Substitutions in a minibinder against a Deinococcus NIPSNAP domain-containing protein

The target was a NIPSNAP domain-containing protein from an unclassified Deinococcus, possibly a single domain of it.

Target sequence: MIVVRNIFQLHFGKAKEALPLLKEMAALSPEGSARILADVTGSFYTMVLEITVADMADLETQYRAEVGNPAWSPLYARFTPLVLAGSREIFRIVD

Starting binder sequence: GPEEEEELLESFEVSNGDYSVLVEVYRYTDPETGEEEYRARLYPYYGEGEDERRPFPPVMVRDEEFDFEEMKRYARLLAEMYVVNGEVFMRRR

Predicted structure:
Amino acid sequence: MIVVRNIFQLHFGKAKEALPLLKEMAALSPEGSARILADVTGSFYTMVLEITVADMADLETQYRAEVGNPAWSPLYARFTPLVLAGSREIFRIVD
Amino acid sequence: GPEEEEELLESFEVSNGDYSVLVEVYRYTDPETGEEEYRARLYPYYGEGEDERRPFPPVMVRDEEFDFEEMKRYARLLAEMYVVNGEVFMRRR
């Protein structure tokens, strides 16, 4: 299993606007594969979209489907102005 | 001098408009055990070309289970995911 963390540092005060958009983007993923984390401590105004896939080949398949989905680009275009910076971390789940 | 624990095997570039990633795929040899694995480095950069890498730290890719072709394929995929979302992941100053 592979976990992809898309880590978004939002502009100060933008979490209220960003969360609904991030939820809509997460809903484009297969059911049960996505979750959203928000900061309790650490860097304020941080949101994480965490995607779990079986392996890297499945990540590639899901990525191709996502960028081909016409619903994704308009949501992403509305989301990006709210983000100060982003990073991505990918982990293998160890049994 | 620079140690040869890492051997560069291949490099290539992925681009989308102003956003680019230089990918280096290499073999790492553990100096204690002699065990080998494949790794990649992603060097994201924005704008004017190859020498604009200084604003972005490199991203390391490693997975003990990947062979060379898998590491290359998946490093390319990860680079593509960076440049397509470059406004989020590569815009920082």

All structures and binding outcomes here are predictions from modeled interfaces, not measurements.

The first design introduced L77W into the starting binder, which served as the template. Binder Leu77, in a helix, lay against target Leu59, Glu60 and Tyr63. Predicted binding was far weaker. No reliable bound arrangement emerged, perhaps because the bulky indole could not fit against the target helix.

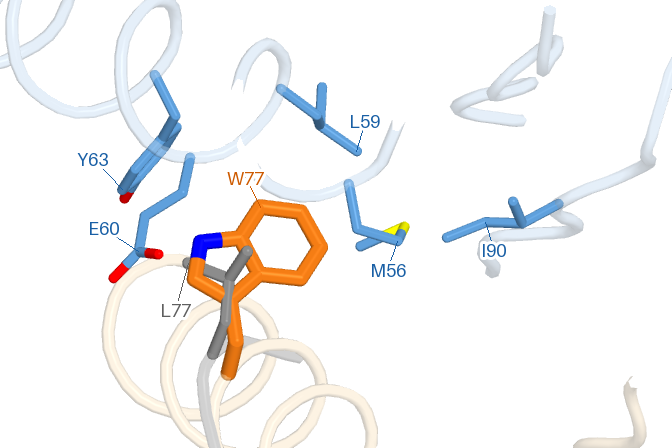
L77W with target Met56, Leu59, Glu60, Tyr63 and Ile90, showing the old side chain in gray, the new in orange and target residues in blue. Each close-up shows one of several predicted models, with close polar atoms joined by dashes; some don't hold up in repeat predictions, and the text doesn't count them.

L77S put a small polar residue in place of the same leucine. This design was expected to be a much weaker binder, and the template was kept. Its placement on the target was also uncertain. Serine probably left the nonpolar surface of target Leu59 and Tyr63 uncovered.

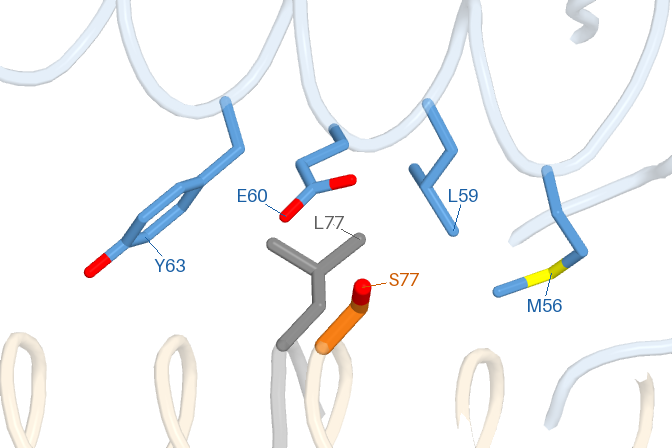
L77S with target Met56, Leu59, Glu60 and Tyr63.

V84K replaced a helical binder valine that touched target Tyr63. The substitution was predicted to be neutral and was not kept. Lysine reached target Val67 instead, while binder Glu65 stopped packing against target Arg92. One modest contact seemed to have been traded for another.

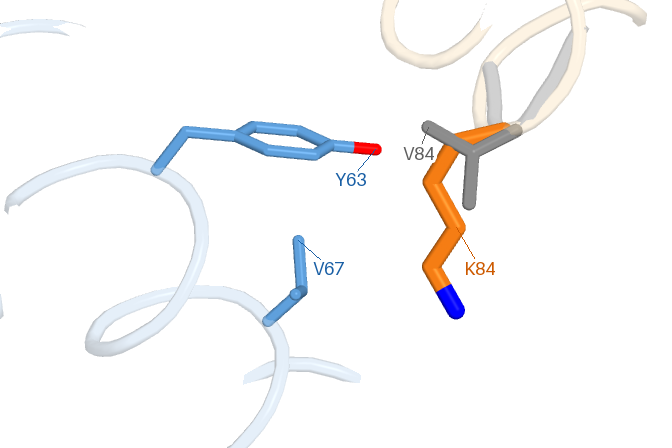
V84K beside target Tyr63 and Val67.

F66N+V88Y changed two binder residues. Phe66, in a loop, had rested on target Met56. Val88, in the helix, had touched target Phe8, Tyr76 and Thr80 and made a backbone hydrogen bond with Gly86. The pair was predicted to impair binding and was dropped. Asn66 found no lasting partner, and Tyr88 kept the backbone bond but packed only against target Thr80 and Val83. Binder Met81 and Asn85 also lost packing on target Leu59 and Tyr76, respectively. Reduced nonpolar contact was a likely cause, though neither substitution could be singled out.

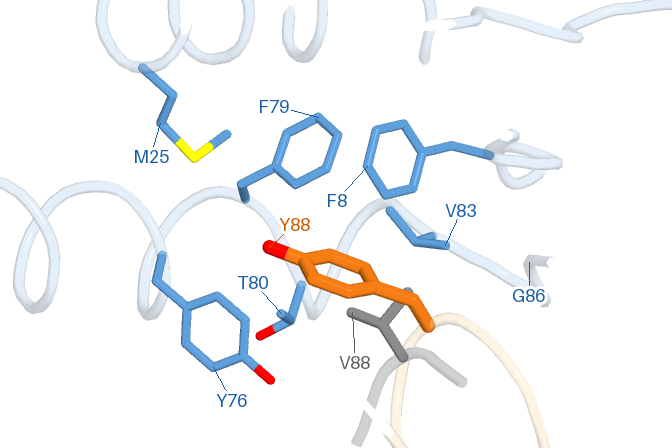
V88Y with target Phe8, Met25, Tyr76, Phe79, Thr80, Val83 and Gly86.

R92Y altered a residue in the binder's C-terminal tail that had no consistent contact with the target. Predicted binding was essentially unchanged, so the template stayed. Tyrosine did not engage the target either.

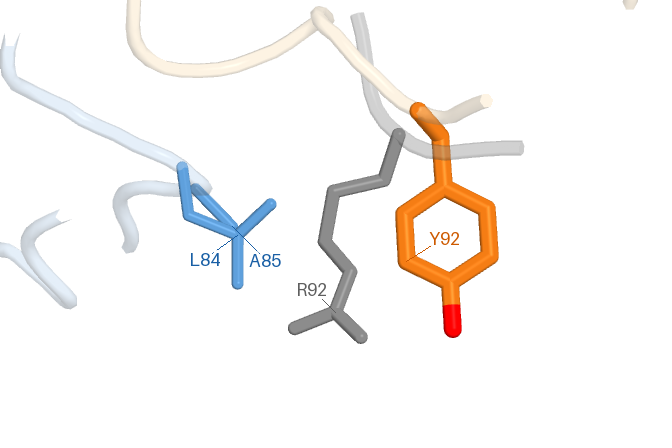
R92Y near target Leu84 and Ala85.

F89E replaced a binder ring that lay across target strand residues Phe8, Gly86, Ser87 and Arg88. The design was expected to bind about as well as the template and was not adopted. Glutamate formed a salt bridge with target Arg88, which may have offset the lost aromatic packing. Binder Val88 gained packing on target Gly86, but both it and binder Asn85 stopped packing against target Tyr76.

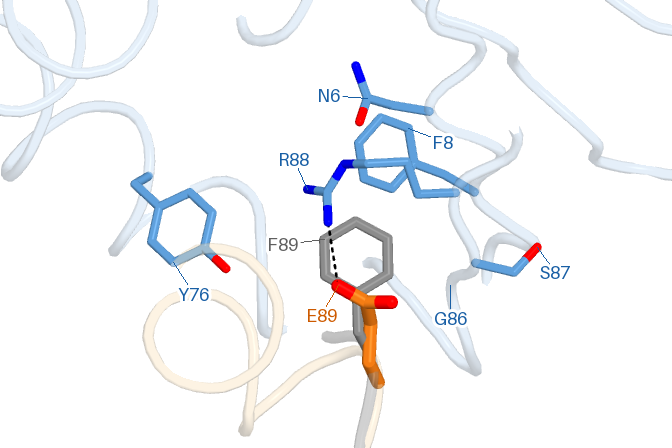
F89E with target Asn6, Phe8, Tyr76, Gly86, Ser87 and Arg88.

R91W removed a binder tail arginine that hydrogen-bonded to the backbone of target Val83. The predicted effect was neutral, and arginine was retained. Tryptophan leaned on target Ala85 instead, suggesting that the hydrogen bond was replaceable.

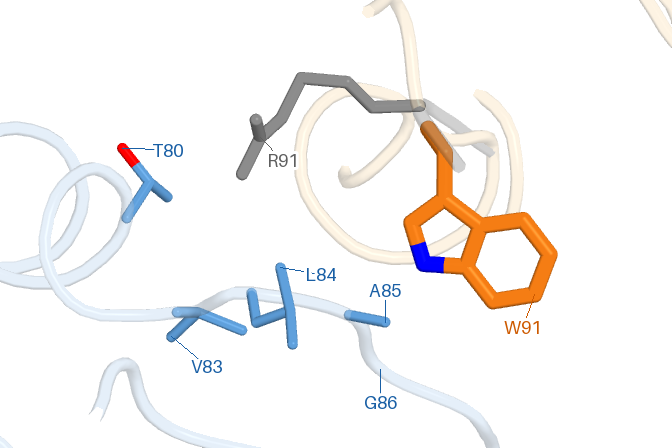
R91W with target Thr80, Val83, Leu84, Ala85 and Gly86.

E87P changed a glutamate late in the binder helix that had no regular target partner. It was predicted to improve binding, and this design became the template. Proline made no lasting contact either, so contacts did not explain the gain. Its rigid backbone may have helped position the neighboring binder Val88 and Phe89.

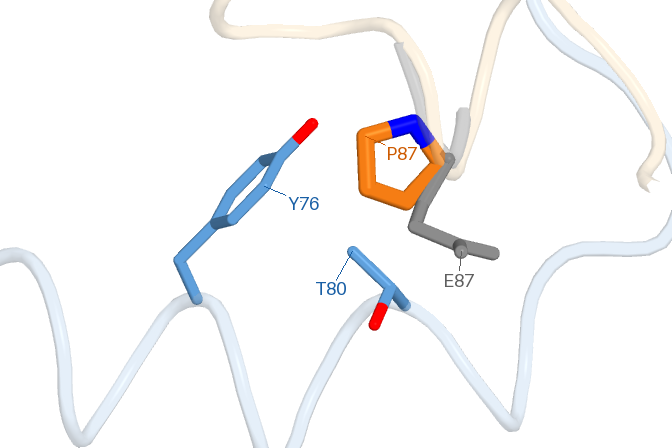
E87P near target Tyr76 and Thr80.

F89W enlarged binder Phe89, which in this template touched target Gly86, Ser87 and Arg88. Predicted binding was weaker, and phenylalanine stayed. Tryptophan kept those contacts and added a hydrogen bond to the backbone of target Gly86, so the contacts gave no clear reason. Since glutamate had been tolerated here, the indole's size may have been the difficulty.

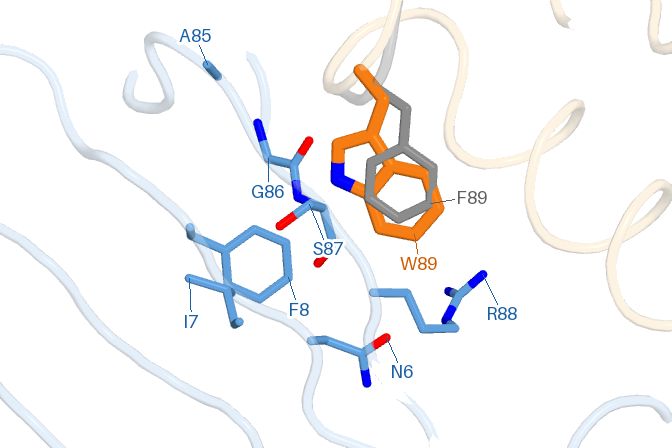
F89W with target Asn6, Ile7, Phe8, Ala85, Gly86, Ser87 and Arg88.

Y74W replaced a helical binder tyrosine that sat against target Met56 and Ala57. The design was expected to be neither a stronger nor a weaker binder and was set aside. Tryptophan touched target Met56, Leu59 and Ile90, and binder Asn85 gained a hydrogen bond to target Arg88. Either ring apparently covered this nonpolar patch adequately.

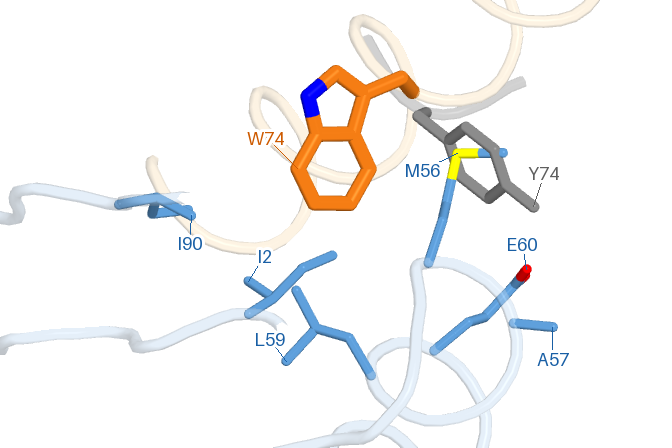
Y74W with target Ile2, Met56, Ala57, Leu59, Glu60 and Ile90.

L77F+N85E changed two residues along the binder helix. Leu77 had packed against target Leu59, Glu60 and Tyr63, and Asn85 had hydrogen-bonded to target Tyr76. The combination was predicted to be beneficial and became the template, with Pro87 carried along. Phe77 kept the leucine's partners. Glu85 formed a salt bridge with target Arg88, a hydrogen bond with Tyr63 and a backbone-involving hydrogen bond with Tyr76, and it packed against Tyr63, Trp72 and Tyr76. Binder Phe89 picked up target Asn6 and Phe8, while binder Met81 lost target Leu59. The longer, charged glutamate plausibly suited a site bordered by arginine and tyrosines, but its contribution could not be separated from that of Phe77.

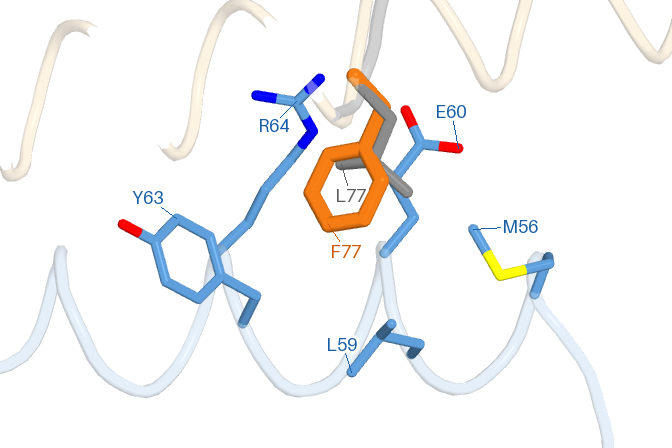
L77F with target Met56, Leu59, Glu60, Tyr63 and Arg64.

E52A shortened a binder loop residue that lay away from the target. Predicted binding hardly moved, and the template was unchanged. Alanine also stayed out of contact. Binder Pro87 now touched target Tyr76, without evident benefit.

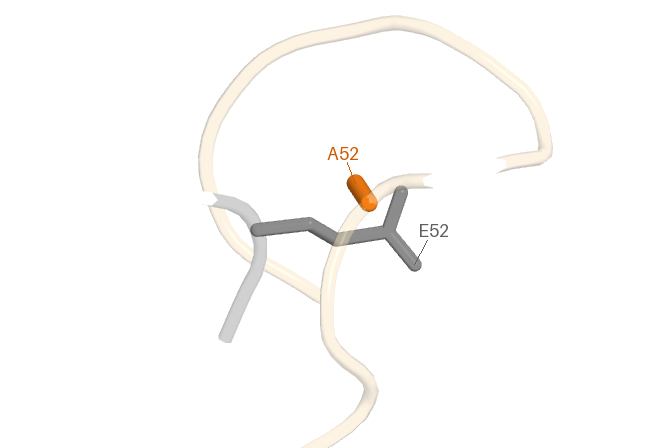
E52A, with no target residue near enough to draw.

V84K was tried again on the current template, where binder Val84 touched target Trp72. It was predicted to be neutral and was left out. Lysine kept that contact and added target Val67. Its hydrocarbon stem could probably stand in for valine while the charged tip remained exposed.

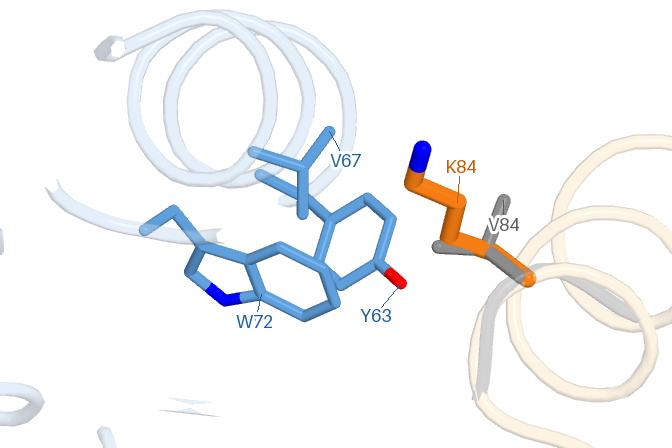
V84K with target Tyr63, Val67 and Trp72.

N16R added a positive charge at a binder loop position outside the interface. The design was expected to bind much like the template, which was retained. Arginine likewise found no target partner.

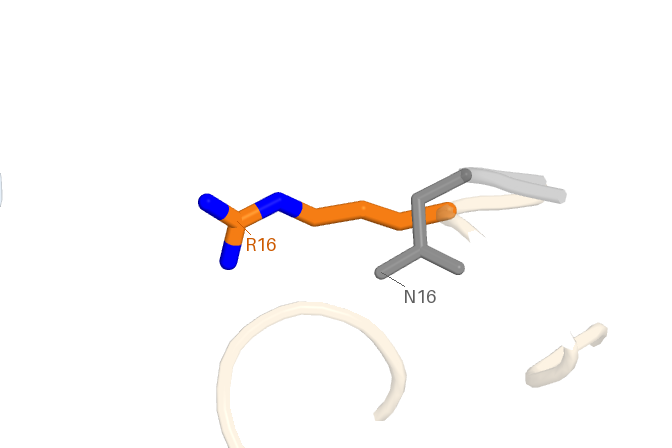
N16R, with no target residue in drawing range.

M90I replaced a methionine just past the binder helix that made no persistent target contact. Predicted binding was stronger, and this design became the template. Isoleucine made no such contact either, leaving the gain unexplained. A branched, less flexible side chain might have steadied the segment next to binder Phe89.

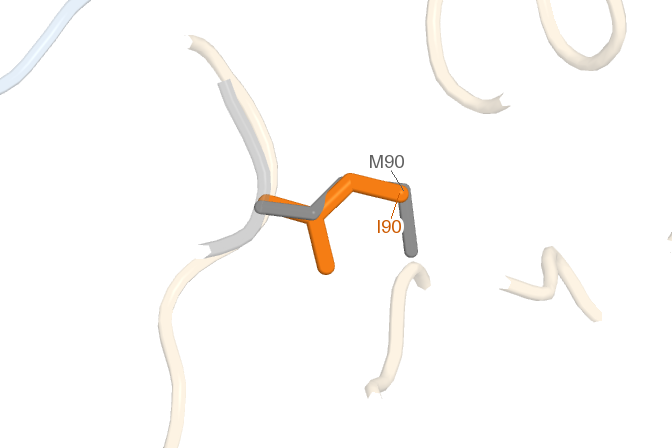
M90I, with no target residue close enough to show.

Y74E put an acid in place of the binder ring resting on target Met56 and Ala57. It was predicted to impair binding severely and was discarded. Glutamate touched only Met56. Binder Phe66 and Leu78 both lost target Met56, binder Glu85 lost target Trp72, and binder Glu80 came close to the like-charged target Glu60. Given that tryptophan had been tolerated, replacing a large ring with a charge probably disrupted the nonpolar cluster around Met56.

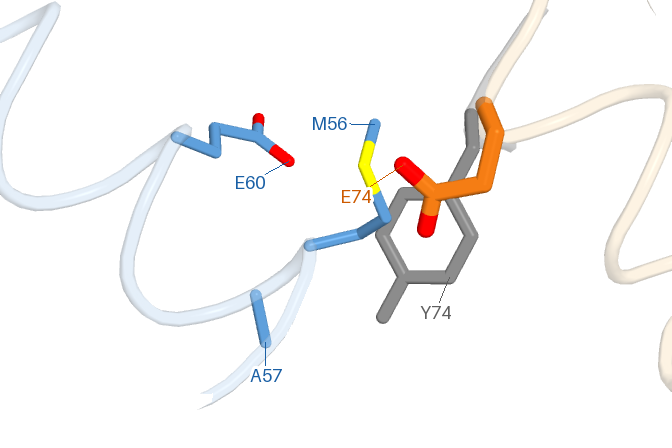
Y74E with target Met56, Ala57 and Glu60.

The best design overall carried L77F+N85E+E87P+M90I. It was expected to be a much stronger binder than the starting sequence, and its interface was modeled with confidence.

Final binder sequence: GPEEEEELLESFEVSNGDYSVLVEVYRYTDPETGEEEYRARLYPYYGEGEDERRPFPPVMVRDEEFDFEEMKRYARFLAEMYVVEGPVFIRRR

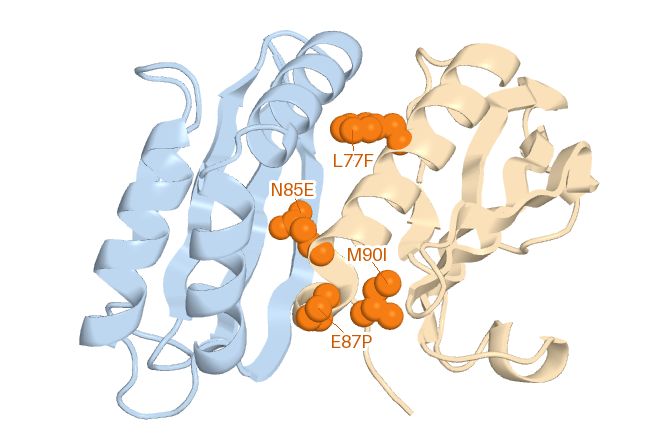
The final complex, with the target in pale blue, the binder in pale orange and side chains that differ from the start as orange spheres.

For this target, the predictions favored a binder helix with a nonpolar face against target Met56, Leu59 and Tyr63. Binder position 77 called for a medium-sized hydrophobic residue, leucine or phenylalanine, and position 74 for an aromatic ring, flanked by Phe66 and Leu78 around target Met56. Farther along, the favored design placed Glu85 among target Tyr63, Tyr76 and Arg88, with Val88 and Phe89 against the target strands, although glutamate was also tolerated at 89. Salt bridges bordered this face, joining binder Arg73 to target Glu60, binder Glu80 to target Arg64, and binder Asp63 and Glu65 to target Arg92, but none of these was tested directly. Binder Pro87 and Ile90 were favored without lasting target contacts, while the substitutions tried at 16, 52, 84, 91 and 92 made little difference. The predictions argued most strongly against tryptophan or serine at 77 and glutamate at 74, and also against tryptophan at 89 and the combination of Asn66 with Tyr88.